Student: The target is a GNAT family acetyltransferase from Bacillota. What is its site like?

Tutor: It has an exposed strand edge, with helices and nonpolar side chains nearby. All structures and binding effects here come from prediction, not measurement.

Student: The target sequence is: MNIQQWNTSLLAHESFVAVEGNKIVGFGDIDKTGYLDRLYVHKDAQGKGIATALCEKLENAVATTEIVTHASITAKPFFEKRGYVMLKEQQVFRKGIALTNYIMEKKK

The starting minibinder, with 87 residues, is: MRIRNAMEIIKEIIDIVMKYKNDKERVKREFKELVKRNPDAESVQKILLALAVGKEKGEEANIPKYLDLPLDELIELLAEKLLKMAQ

The two are predicted to dock like this:
């Protein structure tokens, strides 16, 4: 992969950081097709509504009528409370280990 | 807590690397100046470093690993990784 290809991929997303004081406490990005690609909250900042605040920015950053994400088992309840519906359970293989995730969709 | 759009800072970081792709010391200086002008750029640089390392290894980004890097170490590593990608 070269930097031009990577830059094109990065610029195909809208990306947000969550900051408390001078410390990053979260990150998320969504591509222009409405795919919410990444959502990260620092372990010491959980329970403070950071994931909710990031999702509001991400969902409003794209004009699509639908938002799709691939949620972990742990993240699934969070997305359900935000109005996402599970469409499919799937297996993703990381370093030879099968991990379950869920394709979830929110219609705006 | 503040939510900041990272896209303009990402564009500036990549533009610096492309402009000075044969001059690592200049890239490092420009990254440091960017943080001075916009402290949020340090947070974005940490995210980009995690993304670049994850891409290099074919793995998901390990964001927690880079959150506490001192500024000079962050700038050295980010310049190294992005310039390698620019070759």
């Amino acid at each position: 992969m070269n930097i031009q290809q990577w830059n094109t991929s990065l610029l195909a997303h809208e990306s947000f950081v969550a900051v408390e004081g001078n410390k990053i406490v979260g990150f998320g990005d969504i591509d222009k097709t409405g795919y919410l690609d990444r959502l990260y909250v620092h372990k010491d900042a959980q329970g403070k509504g950071i994931a909710t605040a990031l999702c509001e920015k991400l969902e409003n950053a794209v004009a699509t009528t639908e938002i799709v994400t691939h949620a972990s088992i742990t993240a699934k309840p969070f997305f359900e409370k935000r109005g996402y519906v599970m469409l499919k359970e799937q297996q993703v293989f990381r370093k030879g280990i099968a991990l379950t995730n869920y394709i979830m969709e929110k219609k705006k | 807590m503040r939510i900041r759009n990272a896209m303009e800072i990402i564009k500036e970081i990549i533009d610096i690397v492309m402009k000075y792709k044969n001059d690592k010391e200049r890239v490092k200086r420009e990254f440091k100046e960017l943080v001075k002008r916009n402290p949020d750029a340090e947070s974005v640089q940490k995210i980009l470093l995690a993304l670049a390392v994850g891409k290099e290894k074919g793995e998901e980004a390990n964001i927690p690993k880079y959150l506490d890097l001192p500024l000079d170490e962050l700038i050295e590593l980010l310049a190294e990784k992005l310039l390698k990608m620019a070759q």

Does M7V/S43R give this binder better affinity?

Tutor: No, much poorer affinity is predicted. Binder Val7 loses methionine's reach to target Leu11 and His13, while binder Arg43 adds contacts with target Val19 and Asn22. Either swap could be responsible, and neither is kept.

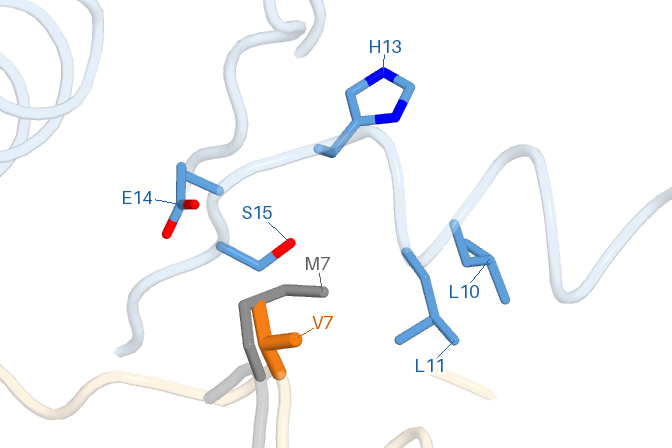
M7V beside target Leu11, His13, Glu14 and Ser15, with the old side chain gray, the new orange and target residues blue. In every panel, a dashed line is a polar contact in that particular model; a bond that most other predictions lack is treated as absent in the text.

Student: I'm thinking about M18I. Worth it?

Tutor: Probably, yes. A gain in binding is predicted, so it is kept. In the binder's first helix, Met18 rests against target Ile3 and Gln4, whereas isoleucine only grazes that Ile3. The contacts don't explain the gain.

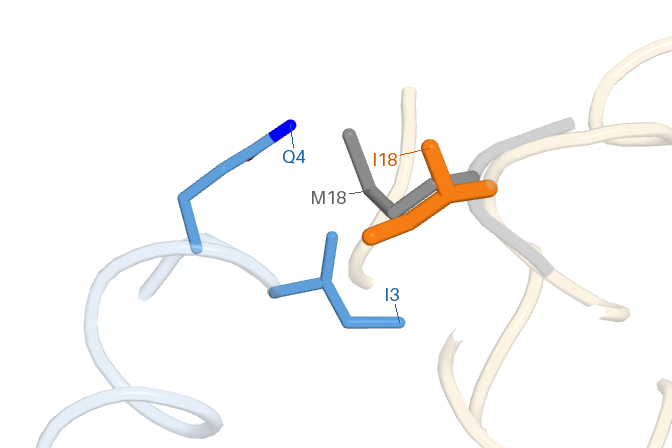
M18I beside target Ile3 and Gln4.

Student: If L51M were the only difference from the best design so far, would binding remain the same?

Tutor: Yes, it is expected to stay about the same. From the binder's third helix, either side chain lies against target Trp6 and Arg38. Leucine stays.

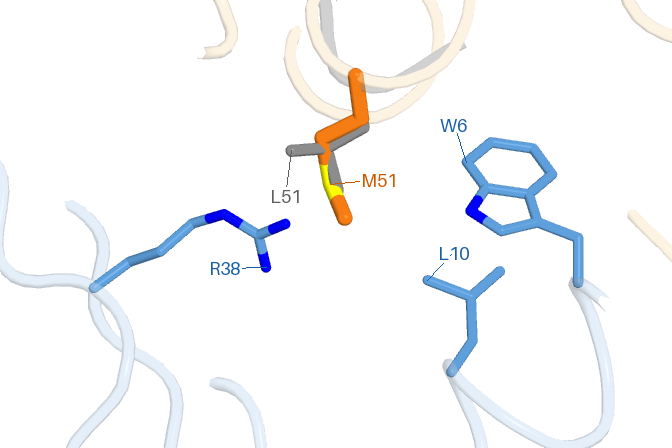
L51M beside target Trp6, Leu10 and Arg38.

Student: Does I14M improve affinity over the best design so far?

Tutor: Yes, better affinity is predicted, and the swap carries forward. Binder Met14 keeps isoleucine's contacts with target Ile3, Trp6 and Asn7 and also reaches Leu10. Its longer, flexible chain probably fits this largely nonpolar helix face better.

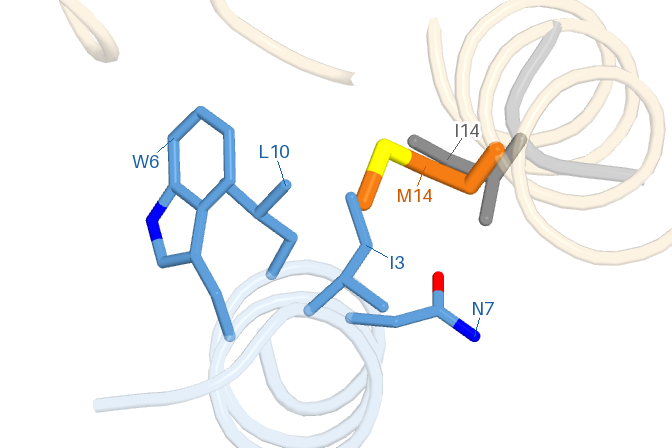
I14M beside target Ile3, Trp6, Asn7 and Leu10.

Student: Is N5Y worth making?

Tutor: Not for binding; no real change is expected. On the binder's strand, tyrosine keeps asparagine's hydrogen bond to target Glu14 and contact with Phe16. Extra packing against that glutamate brings no evident benefit, so asparagine stays.

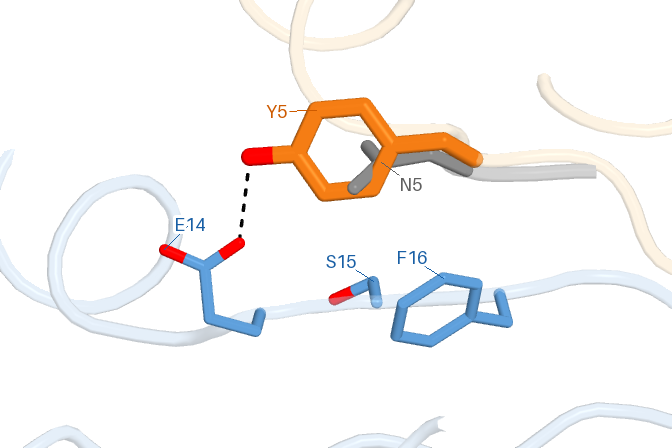
N5Y beside target Glu14, Ser15 and Phe16.

Student: Would binding remain the same with R2F/R4Q?

Tutor: No, it is predicted to drop sharply, so both arginines stay. Backbone hydrogen bonds to target Val17 and Val19 survive, but binder position 2 stops packing against Val19. Losing that packing or the positive charges may matter, though the swaps' effects can't be separated.

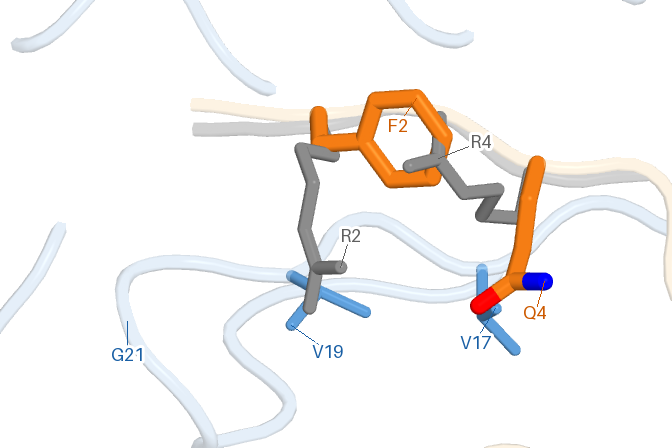
R2F/R4Q beside target Val17, Val19 and Gly21.

Student: Does S43A give better affinity?

Tutor: No, predicted affinity is about equal. Both small side chains touch target Ile24 from the binder's third helix, suggesting the hydroxyl contributes little. Serine stays.

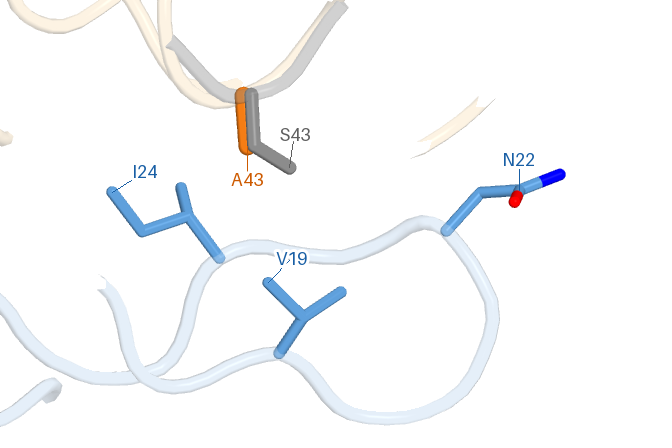
S43A beside target Val19, Asn22 and Ile24.

Student: What about L67V? Worth it?

Tutor: Not for binding, which is expected to hold steady. In the binder's fourth helix, valine still meets target His42 and trades Ile24 for Lys23, apparently an even exchange. It isn't adopted.

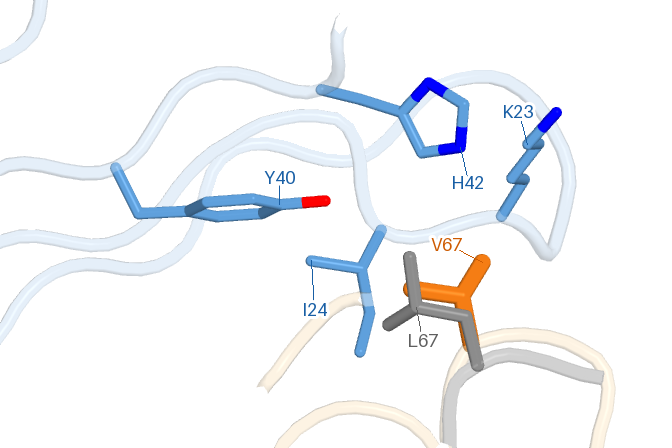
L67V beside target Lys23, Ile24 and His42.

Student: If only L48F changed, would binding stay the same?

Tutor: No, a decrease is predicted, so leucine stays. Binder Phe48 keeps the contact with target Leu10 and adds Trp6, but binder Met14 loses its hold on that tryptophan. The bulky ring may crowd a useful neighbor.

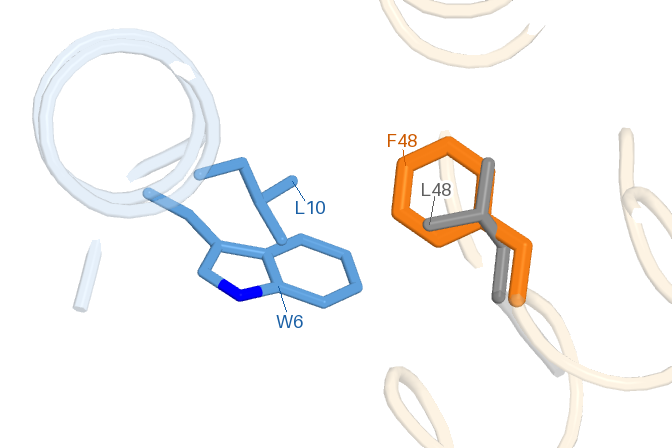
L48F beside target Trp6 and Leu10.

Student: Does L51M improve affinity now that the binder has Met14?

Tutor: No, modelled affinity is about equal. Methionine reaches target Phe27 as well as Trp6 and Arg38, but touching more residues need not strengthen an interface. Leucine stays.

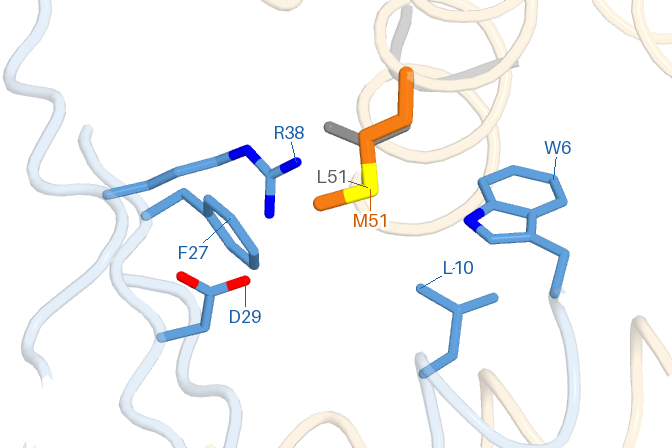
L51M beside target Trp6, Phe27 and Arg38.

Student: Would M7S be worthwhile?

Tutor: Probably not; binding is predicted to fall. Binder Met7 spreads across target Leu11, His13, Glu14 and Ser15. Serine offers a hydrogen bond to the target's Ser15 backbone instead, which probably can't repay the lost packing. Methionine stays.

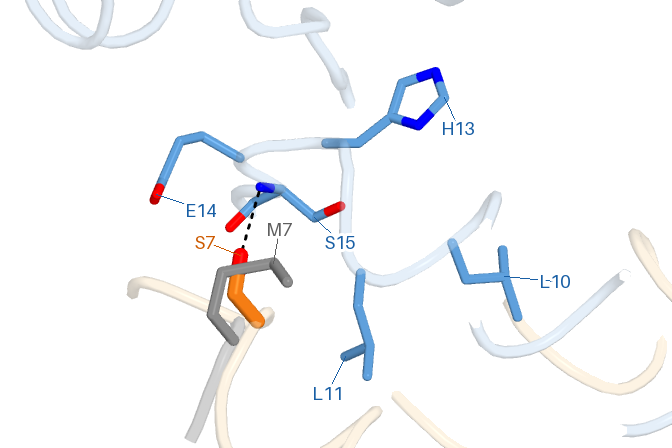
M7S beside target Leu11, His13, Glu14 and Ser15.

Student: Would P64R/M85Y leave binding unchanged?

Tutor: No, it is expected to weaken, and neither is kept. Binder Arg64 gives up proline's contact with target Tyr40 and approaches Lys43, where like charges may repel. Binder Tyr85 preserves methionine's contacts with target Ile3 and Trp6, but binder Met14 loses that tryptophan. Either swap could contribute.

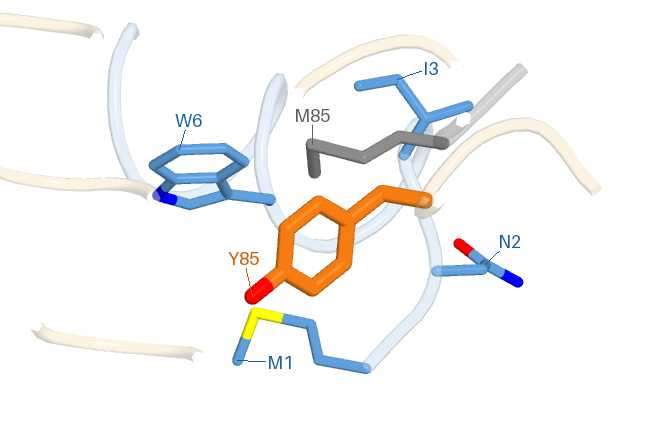
M85Y beside target Met1, Asn2, Ile3 and Trp6.

Student: Does I63M bring better affinity?

Tutor: No, about equal affinity is predicted. From the binder's fourth helix, methionine keeps the contact with target Tyr40 and adds Phe27. Either nonpolar chain seems adequate, and isoleucine stays.

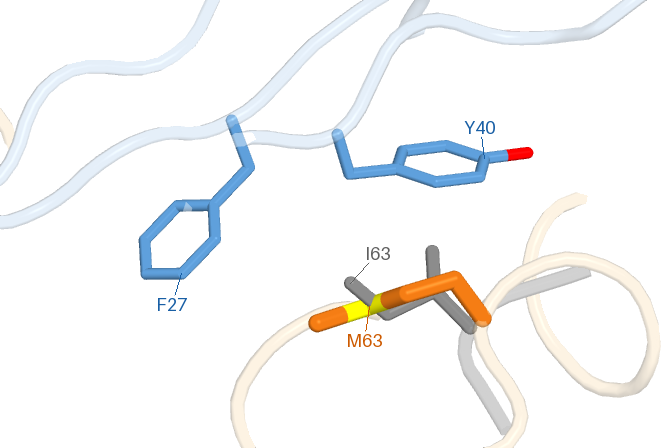
I63M beside target Phe27 and Tyr40.

Student: I'm wondering about M1R/E60D. Worth it?

Tutor: Probably, yes. Stronger binding is predicted, and both carry forward. Binder Arg1 loses methionine's contacts with target Glu20 and Ile50 and finds no lasting partner. In a binder loop, Asp60 keeps the salt bridge to target Arg94 without glutamate's packing. Meanwhile, binder Arg2 gains a hydrogen bond to the target's Lys48 backbone, and binder Arg4 settles against target Val19. Those shifts may help, but neither swap can be credited alone.

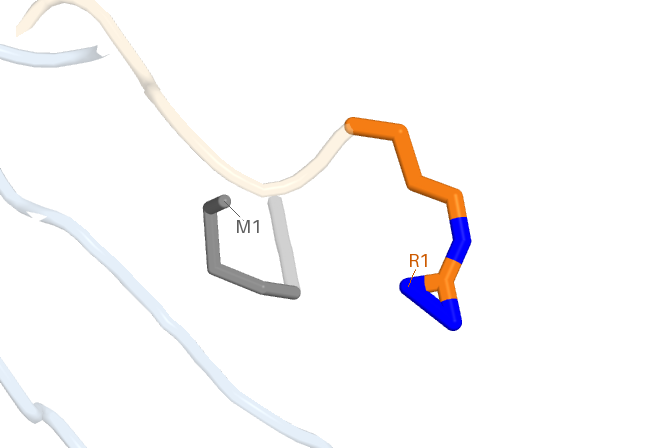
M1R, with the old binder overlaid on the new pose and no target residue near enough to draw.

Student: Would binding stay the same with L51M/L82V?

Tutor: Yes, roughly, as modelled. Binder Met51 again adds target Phe27. In the binder's last helix, Leu82 rests on target Trp6, whereas valine only brushes it and target Ile3. The effects might be small or might cancel. Neither is kept.

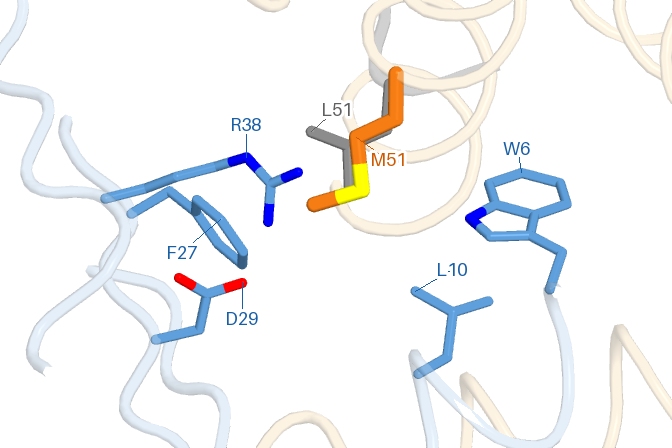
L51M beside target Trp6, Phe27 and Arg38.

Student: Does N5Y improve affinity in the best design so far, which now includes M1R/E60D?

Tutor: No, far poorer affinity is predicted, so asparagine stays. Tyrosine retains target Phe16 and adds packing and a hydrogen bond with Glu14. However, binder Arg2 loses its bond to target Lys48, and packing on target Leu10 and Lys95 is reduced. The same swap was neutral earlier, so perhaps it disturbs an arrangement that arrived with M1R/E60D.

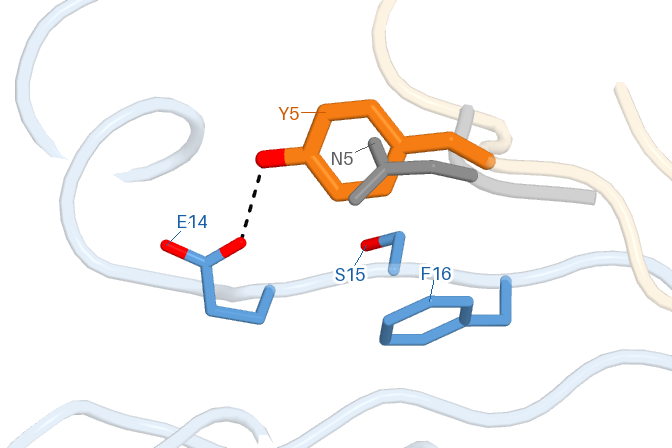
N5Y beside target Glu14, Ser15 and Phe16.

Student: Is M14L worth a try?

Tutor: Probably not; weaker binding is predicted. Binder Leu14 keeps target Trp6 and Asn7 but misses Ile3 and Leu10. Like isoleucine, it seems to lack the reach of methionine, which stays.

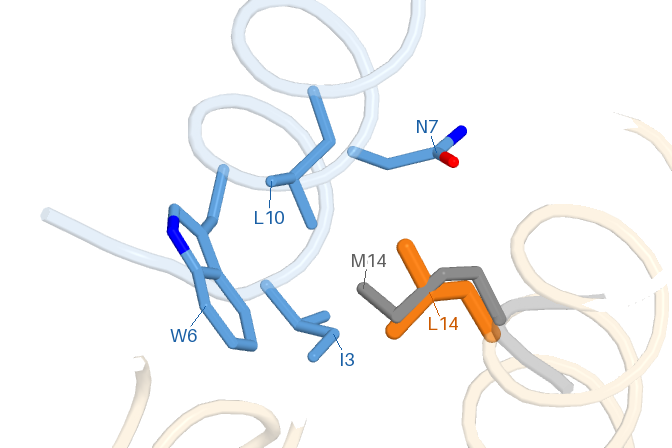
M14L beside target Ile3, Trp6, Asn7 and Leu10.

Student: If P64R were the only difference, would binding remain the same?

Tutor: No, a large decrease is predicted, so proline stays. Both residues touch target Tyr40, leaving the loss unexplained by contacts. Proline's rigidity may help shape the binder's fourth helix.

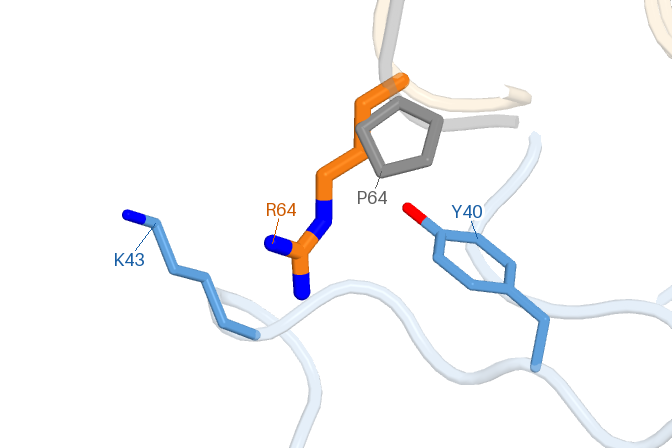
P64R beside target Tyr40 and Lys43.

Student: Which design is best overall?

Tutor: The one carrying M1R/I14M/M18I/E60D. It is predicted to bind far better than the start, with a confidently modelled interface.

Its sequence is: RRIRNAMEIIKEIMDIVIKYKNDKERVKREFKELVKRNPDAESVQKILLALAVGKEKGEDANIPKYLDLPLDELIELLAEKLLKMAQ

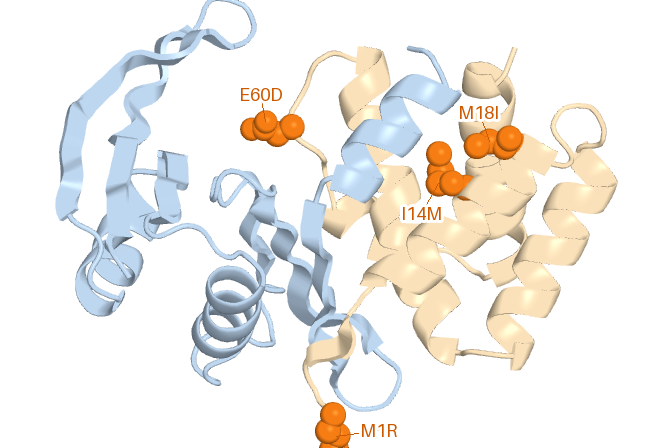
The final complex, with the target pale blue, the binder pale orange and side chains changed from the start as orange spheres.

Student: What does this target want from a binder?

Tutor: The favored models pair the backbone of binder Arg2, Arg4 and Ala6 with target Val19, Val17 and Ser15, while binder Ile3 nestles between that strand and a helix. Nonpolar binder side chains at 14, 48, 51, 82 and 85 cover the target's Ile3, Trp6 and Leu10 face. Acidic binder residues 59 and 60 meet target Lys95 and Arg94.

Within the binder, the predictions favor long, flexible methionines at 7 and 14, isoleucine at 18, leucine at 48, proline at 64, and Arg1 together with Asp60. They tolerate modest swaps at 43, 51, 63 and 67. They argue against a short side chain at 7, phenylalanine at 48, arginine at 64, the R2F/R4Q pair, and tyrosine at 5 once M1R/E60D is present.